Mutating a nanobody against the sulfur reduction protein DsrE

The surface covered by the binder is a largely hydrophobic patch where β-strands lie beside a helix, with loops at its rim. It belongs to the sulfur reduction protein DsrE from the Terrabacteria group, and the binder is a nanobody of 123 residues. Nothing here is measured: every structure and every effect on binding comes from computational prediction.

Target sequence: MKTLTMFLTTTPYAYENTHTAIQLARAALDKGYAVNLFASADGVHNFSRDQNPKGLPHASKEFAELMARGLRVELCGTCLNFRGIGADDFLPGAEPSSMKRLFGLMKLSDVFITLGS

Starting nanobody: QVQLQESGGGLVQPGGSLRLSCAASGDFSSIKIIGWYRQAPGHQRELVAVKLNAYYPLYTESVKGRFTISRDNARKMVYLQMNSLKPEDTAVYYCNANLTYIIYRGNDDYSYWGQGTQVTVSS

Predicted complex (target, then binder):
Amino acid sequence: MKTLTMFLTTTPYAYENTHTAIQLARAALDKGYAVNLFASADGVHNFSRDQNPKGLPHASKEFAELMARGLRVELCGTCLNFRGIGADDFLPGAEPSSMKRLFGLMKLSDVFITLGS
Amino acid sequence: QVQLQESGGGLVQPGGSLRLSCAASGDFSSIKIIGWYRQAPGHQRELVAVKLNAYYPLYTESVKGRFTISRDNARKMVYLQMNSLKPEDTAVYYCNANLTYIIYRGNDDYSYWGQGTQVTVSS
Repeated sequence: MKTLTMFLTTTPYAYENTHTAIQLARAALDKGYAVNLFASADGVHNFSRDQNPKGLPHASKEFAELMARGLRVELCGTCLNFRGIGADDFLPGAEPSSMKRLFGLMKLSDVFITLGS
Repeated sequence: QVQLQESGGGLVQPGGSLRLSCAASGDFSSIKIIGWYRQAPGHQRELVAVKLNAYYPLYTESVKGRFTISRDNARKMVYLQMNSLKPEDTAVYYCNANLTYIIYRGNDDYSYWGQGTQVTVSS
């Protein structure tokens, strides 16, 4: 089984990277990949609860659906702390994580993709 | 396409510093991901430092806080500043450049390597 990891650093609704991440995760899951997403910097906002976008695909809802299909989501803990985001503020199943873990994911993955500004 | 040439290696005492340089020729502006790898005798080549974008350097745990990867676009150079060197840092160091935002394990089609520069840390 092949492993895909995405490193997402941009906020939803301002950049195309969130849409790209969702579509890549969906396609990779359909092909039987193990799929990881590591969100850092403003990318952590993709996983905030209670988003209400108008006229745009709902980022956290689409990620929640993908997580139910096996997408693993890790959030930079330092980036959460800097932004005042607590455990009650992001999607269940997303886990606080570290840059050490990101380095490990990069080494273990068959494909590693950066999605940033 | 890009060609890479490392320099700045040498013999240094424990606790010392070296600055490795990687001169790029060709299309430097197309480089999306830059990294430094090292290989000690009898070991596999290992990733030491990688710069995934302008703001996100990552380091293997044993060098964190001691090594700094940087990129100078004006001079078309990539650097590895190595401080507080230890005997276990002894290796051949390789500069690596990827022309895409994607790294494929076991496939070098989108990546370019230098010839390497020897770093030896001994008293």

Residues are numbered sequentially along each chain, not by an antibody scheme. At the outset, the binder's CDR2 and nearby framework rest on the target's helix, around Phe103 and Met106, and reach its Phe7. The binder's CDR3 runs along the target from Leu108 to Thr114, forming backbone hydrogen bonds as neighbouring strands do. Each round makes one mutation in the parent sequence, meaning the best design so far, and is judged against that parent.

Round 1 puts Leu52Gly on the binder, and predicted binding falls far below that of the parent sequence. Leu52, in CDR2, packs against the target's Phe7, Met106, Phe112 and Thr114. With glycine, no reliable bound structure emerges. Removing the side chain probably leaves a hollow among these mostly nonpolar groups and loosens the loop. Leucine stays.

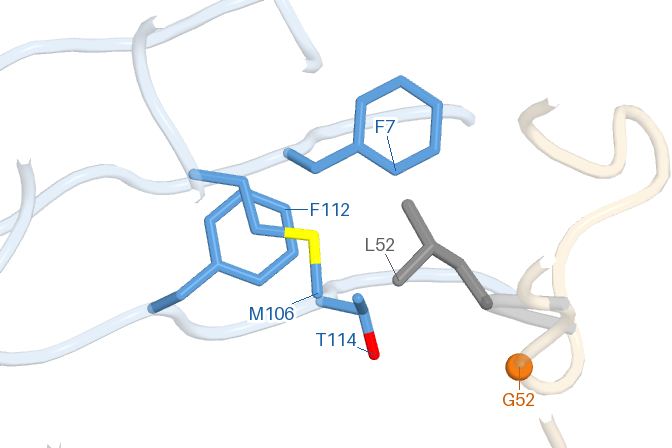
Leu52Gly beside the target's Phe7, Met106, Phe112 and Thr114, with the old side chain in gray, the new one in orange and target residues in blue. Here and below, any dashes link polar atoms that lie close in one sampled model; the description keeps to bonds found in a majority of the models.

After Leu52Phe in round 2, the binder shows a predicted loss in affinity. The ring touches the same target residues as leucine, and the binder's Tyr55 even gains packing on the target's Phe7 and Thr9 and a hydrogen bond to its Ser40. The contacts alone do not explain the loss, though a rigid ring may fit this space less comfortably than a smaller, branched chain. The mutation is dropped.

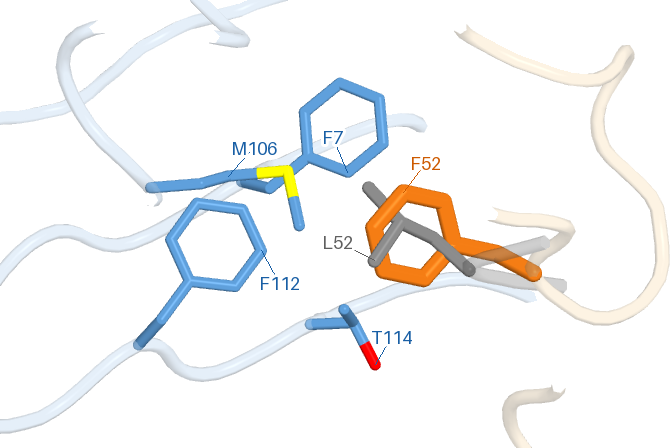
Leu52Phe with the target's Phe7, Met106, Phe112 and Thr114.

In round 3, Tyr59Trp keeps computed binding about steady. Tyr59, in CDR2, only grazes the target's Phe103, and tryptophan does the same. A larger ring seems to offer little where the side chain hardly reaches the target, and the parent sequence is unchanged.

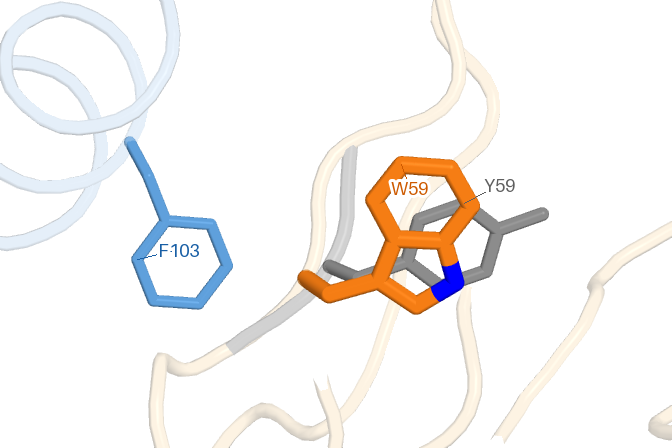
Tyr59Trp near the target's Phe103.

With Leu58Tyr in round 4, the binder is expected to hold the target far less strongly. Leu58, also in CDR2, sits against Met99, Leu102 and Phe103 of the target's helix. The tyrosine variant cannot be placed on the target with confidence. A longer ring with a polar tip is plausibly a poor match for this nonpolar surface, and leucine is retained.

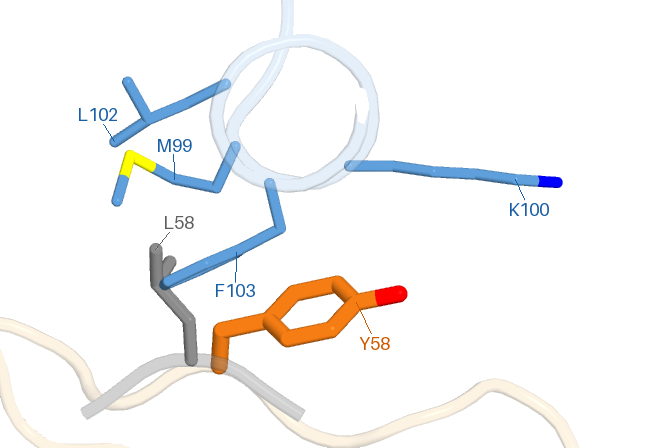
Leu58Tyr with the target's Met99, Lys100, Leu102 and Phe103.

Round 5 introduces Tyr59Lys, and the result is a decline in predicted binding. Lysine brushes the target's Phe103 just as tyrosine does, while the binder's Arg105 loses its hydrogen bond to the backbone of the target's Ser109. A positive charge may be unwelcome near a target helix that carries Lys100 and Lys107, but no contact demonstrates this. Tyr59 stays.

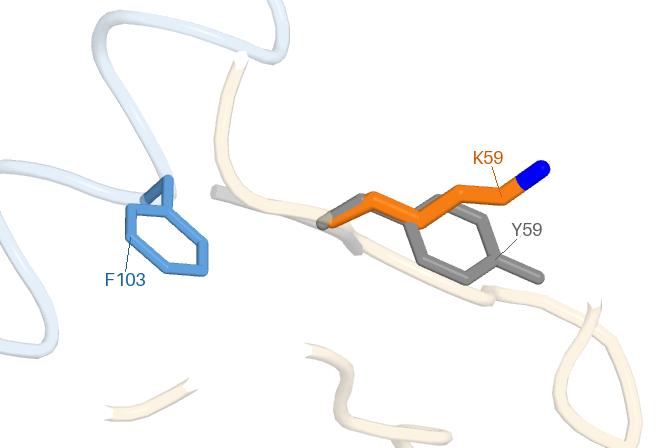
Tyr59Lys near the target's Phe103.

Val50Ile, in round 6, leaves modelled binding much as it is. Either side chain at this CDR2 position packs on the target's Met106. Around it, the binder's Ile33 and Tyr101 gain packing on the target's Thr114, while its Leu52 loses that contact and its Leu47 leaves the target's Met106. The extra carbon appears to redistribute packing without improving it, so valine remains.

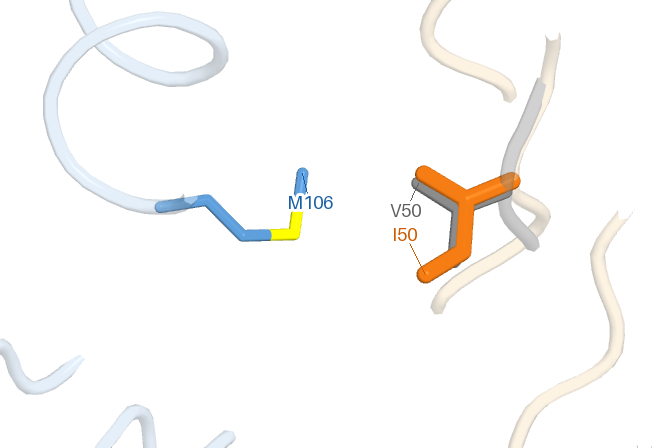
Val50Ile against the target's Met106.

Round 7 puts Tyr101Asn on the binder, and predicted binding goes up. Tyr101, in CDR3, holds the target's Thr114 only through a backbone-to-backbone hydrogen bond. Asparagine keeps that bond, adds one from its side chain to the backbone of Thr114, and packs against the same residue. A short amide seems well suited to reaching the exposed polar groups of a strand. This variant becomes the parent sequence.

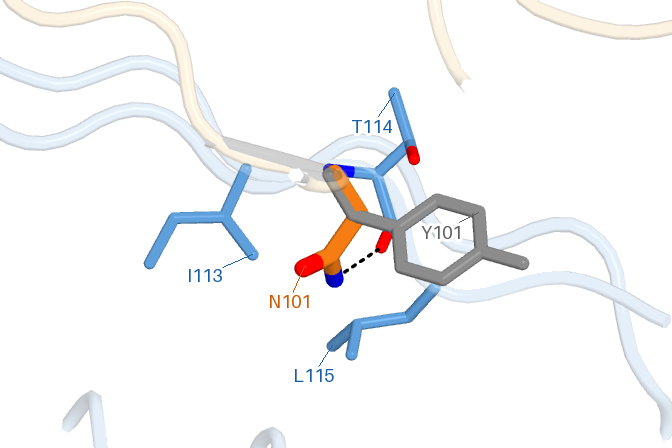
Tyr101Asn beside the target's Ile113, Thr114 and Leu115.

After Leu99Arg in round 8, computed affinity is roughly level with that of the new parent. Neither side chain at this CDR3 position makes lasting contact with the target, which probably explains why so different a residue is tolerated. Elsewhere, the binder's Tyr56 gains a hydrogen bond to the target's Ser40, and its Arg105 loses one to the backbone of the target's Lys107. The mutation is not kept.

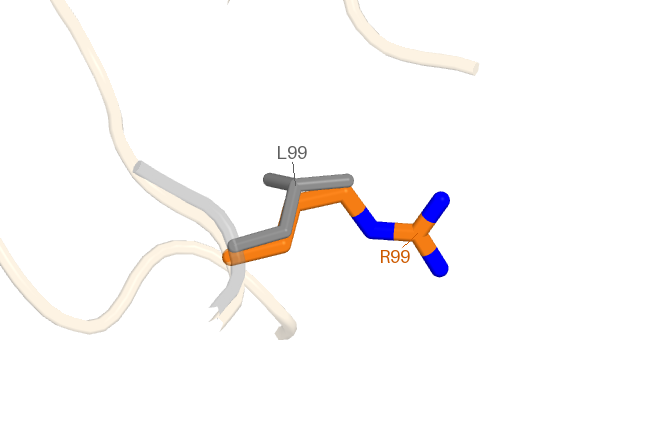
Leu99Arg, with no target residue near enough to be drawn.

In round 9, Asn101Asp lowers predicted binding. Aspartate keeps the backbone pairing and the packing with the target's Thr114, but its side chain now hydrogen bonds to that residue's side chain instead of its backbone. In CDR2, the binder's Tyr55 takes over from Tyr56 on the target's Phe7 and Thr9 and bonds to its Ser40. Aspartate has almost the shape of asparagine, yet it is charged and cannot donate a hydrogen bond, and either difference could account for the loss. Asn101 stays.

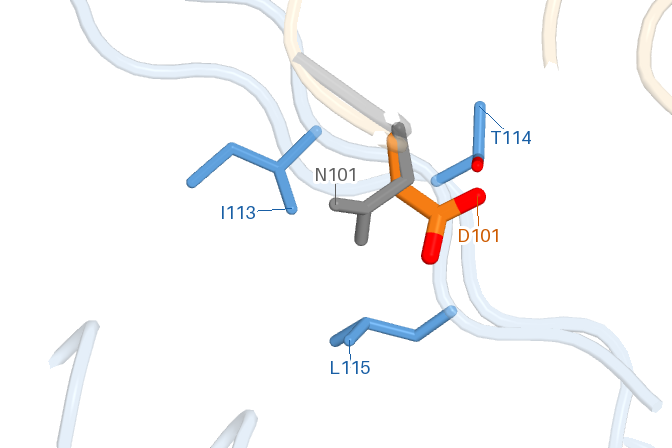
Asn101Asp beside the target's Ile113, Thr114 and Leu115.

With Arg105Ile in round 10, the binder is expected to hold the target more strongly. In the parent, this CDR3 arginine forms a salt bridge with the target's Asp110 and hydrogen bonds to the backbone of its Lys107 and Leu108. Isoleucine gives these up, keeps the backbone bond to Asp110 and the packing on Ser109 and Asp110, and also touches the target's Met106. Exposed salt bridges often contribute little because water competes for both partners, so nonpolar packing may be worth more here. The parent sequence now carries Asn101 and Ile105.

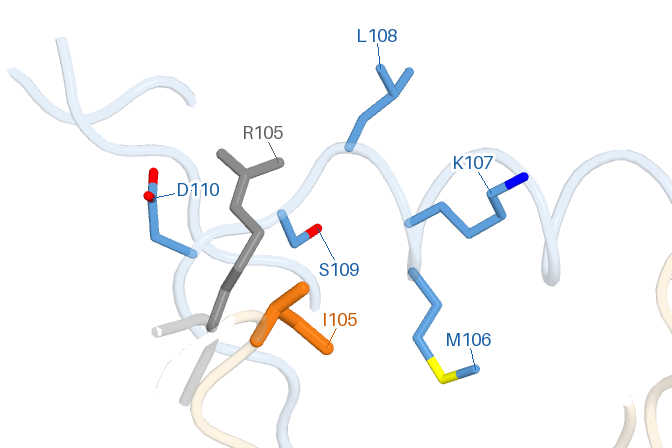
Arg105Ile with the target's Met106, Lys107, Leu108, Ser109 and Asp110.

Round 11 introduces Tyr104Arg, and what follows is a steep decline in modelled binding. Tyr104, in CDR3, packs on the target's Val111. Arginine makes only glancing contact with Val111 and Asp110, and no salt bridge forms despite the nearby acid. The broad ring probably covers the valine in a way that a flexible, charged chain cannot. Tyrosine is retained.

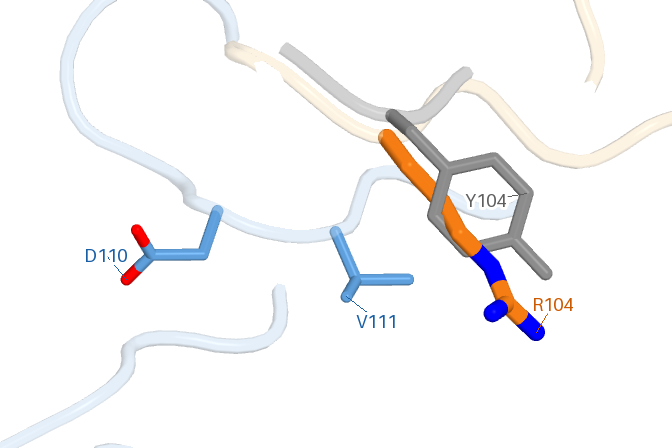
Tyr104Arg near the target's Asp110 and Val111.

Tyr59Asn, in round 12, leaves predicted binding essentially as it is. Asparagine skims the target's Phe103 as tyrosine does. Since both a larger ring and a small amide are tolerated, size seems to matter little here. The parent sequence keeps Tyr59.

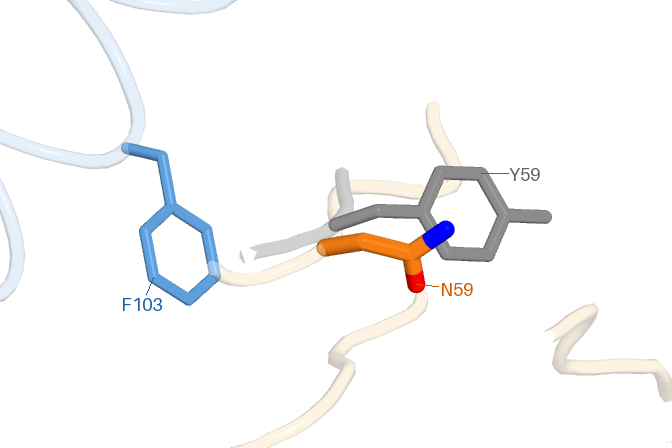
Tyr59Asn near the target's Phe103.

Round 13 puts Pro57Ala on the binder, and computed binding rises. Neither residue has a persistent contact with the target, and the only change in contacts is that the binder's Glu61 leaves the target's Lys100, which does not explain a gain. Proline restricts the backbone, so alanine may let CDR2 seat the flanking Tyr56 and Leu58 more comfortably. Ala57 joins Asn101 and Ile105 in the parent sequence.

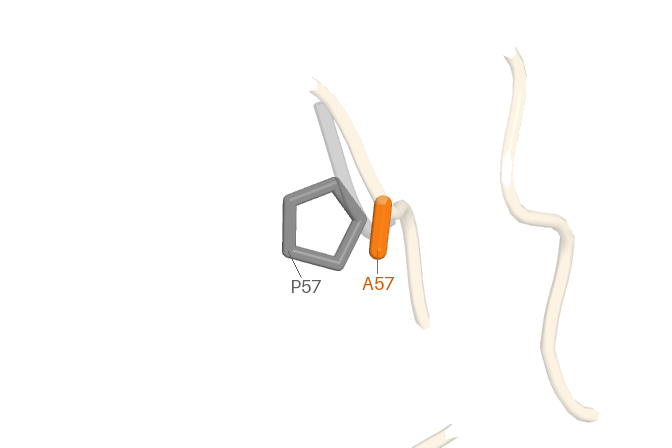
Pro57Ala, with no target residue near enough to be drawn.

After Ile105Met in round 14, predicted affinity is on a par with the parent's. Methionine keeps the backbone bond to the target's Asp110 and the packing on its Ser109 and Asp110. It also reaches the target's Met106, which isoleucine no longer touches in this parent. The binder's Ile103 gains contact with Met106 too, and its Glu61 returns to the target's Lys100. These additions bring no clear benefit, suggesting that either nonpolar chain serves. Ile105 stays.

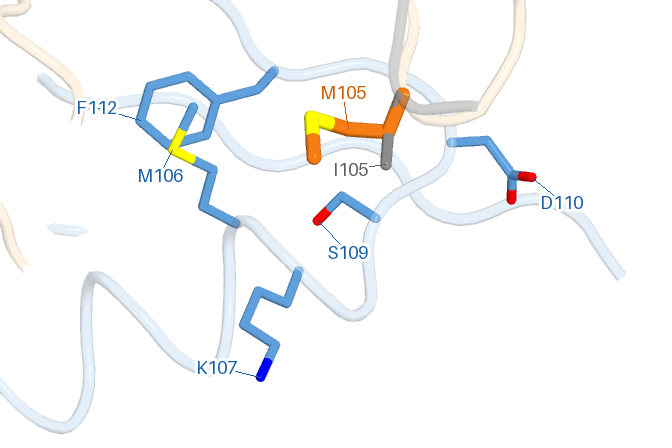
Ile105Met with the target's Met106, Lys107, Ser109, Asp110 and Phe112.

In round 15, Tyr59Gln holds modelled binding about steady. Glutamine is again at the very margin of the target's Phe103, and the binder's Glu61 regains the target's Lys100 to no evident effect. Of the replacements tried at position 59, the neutral ones are all tolerated and only the charged lysine is not. The parent sequence is unchanged.

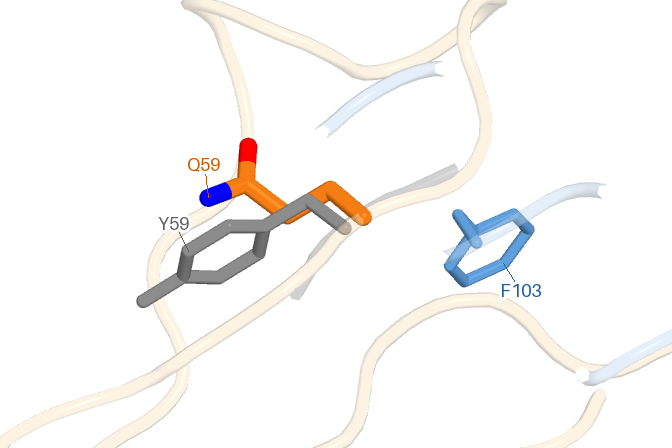
Tyr59Gln near the target's Phe103.

With Leu52Arg in round 16, the binder is expected to hold the target much less strongly. Leu52 in this parent packs on the target's Phe7, Phe112 and Thr114, whereas the arginine variant yields no dependable complex. Burying a charge among aromatic rings without an acidic partner is likely to be costly. Together with glycine and phenylalanine, this points to a site that prefers a medium-sized aliphatic chain, and leucine remains.

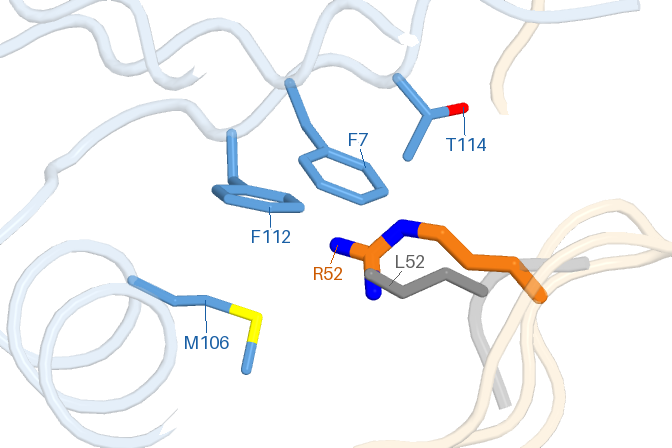
Leu52Arg, laid onto the earlier design's pose, with the target's Phe7, Met106, Phe112 and Thr114.

Round 17 introduces Leu58Tyr again, now into the parent carrying Ala57, Asn101 and Ile105, and the result is a sharp decline in predicted binding. This time a bound structure is obtained. Leucine packs on the target's Met99, Leu102 and Phe103, but tyrosine keeps only Phe103. That supports the idea that the ring cannot settle against the helix as leucine does, and the mutation is discarded.

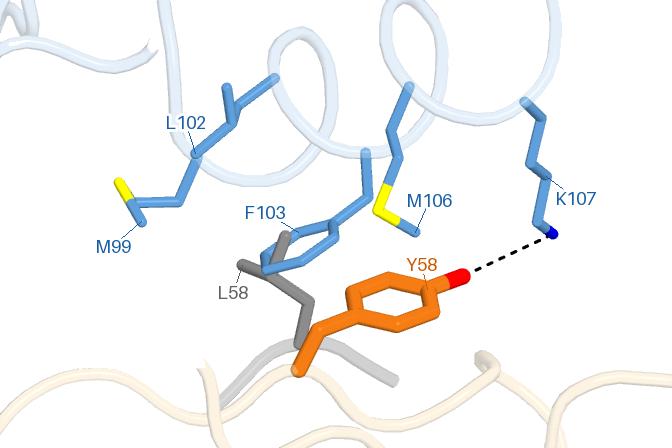
Leu58Tyr with the target's Met99, Leu102, Phe103, Met106 and Lys107.

The best design overall is the parent sequence from round 13, combining Pro57Ala, Tyr101Asn and Arg105Ile. It is predicted to bind far better than the starting nanobody, and its interface is modelled with confidence.

Final nanobody: QVQLQESGGGLVQPGGSLRLSCAASGDFSSIKIIGWYRQAPGHQRELVAVKLNAYYALYTESVKGRFTISRDNARKMVYLQMNSLKPEDTAVYYCNANLTNIIYIGNDDYSYWGQGTQVTVSS

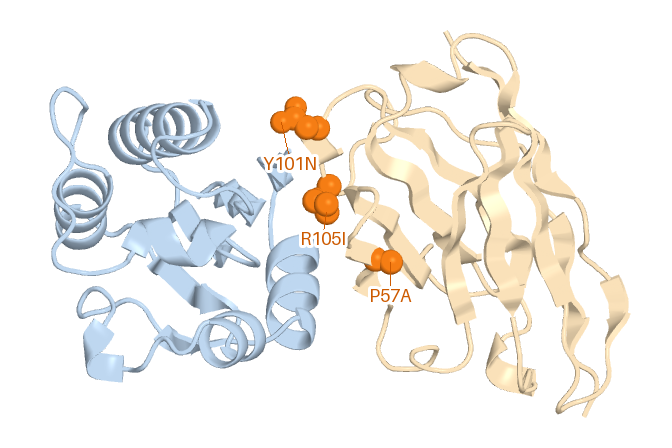
The whole final complex, with the target in pale blue, the binder in pale orange and the side chains that differ from the start as orange spheres.

Against this target, the predictions favor a binder that combines close nonpolar packing with backbone pairing along a strand. In CDR2, they favor leucine at 52, against the target's Phe7, Phe112 and Thr114, and leucine at 58, against its Met99, Leu102 and Phe103. Valine or isoleucine at 50 covers the target's Met106, and alanine is preferred to proline at 57. The binder's Tyr56 packs on the target's Phe7, Thr9 and Met99 and bonds to its Ser40, while the framework residues Leu47 and Thr60 rest on its Phe103, though none of these binder residues is tested by mutation.

In CDR3, the backbone at positions 101, 103 and 105 pairs with the target's Thr114, Phe112 and Asp110, and the binder's Ile102 packs on the target's Ile113. The favored side chains are a neutral amide, asparagine, at 101, tyrosine at 104 over the target's Val111, and isoleucine or methionine at 105, even at the cost of a salt bridge. Binder position 99, and position 59 if kept neutral, make little difference among the residues tried. The predictions argue against emptying, enlarging or charging position 52, against tyrosine at 58, and against the charges tried at 59, 101 and 104.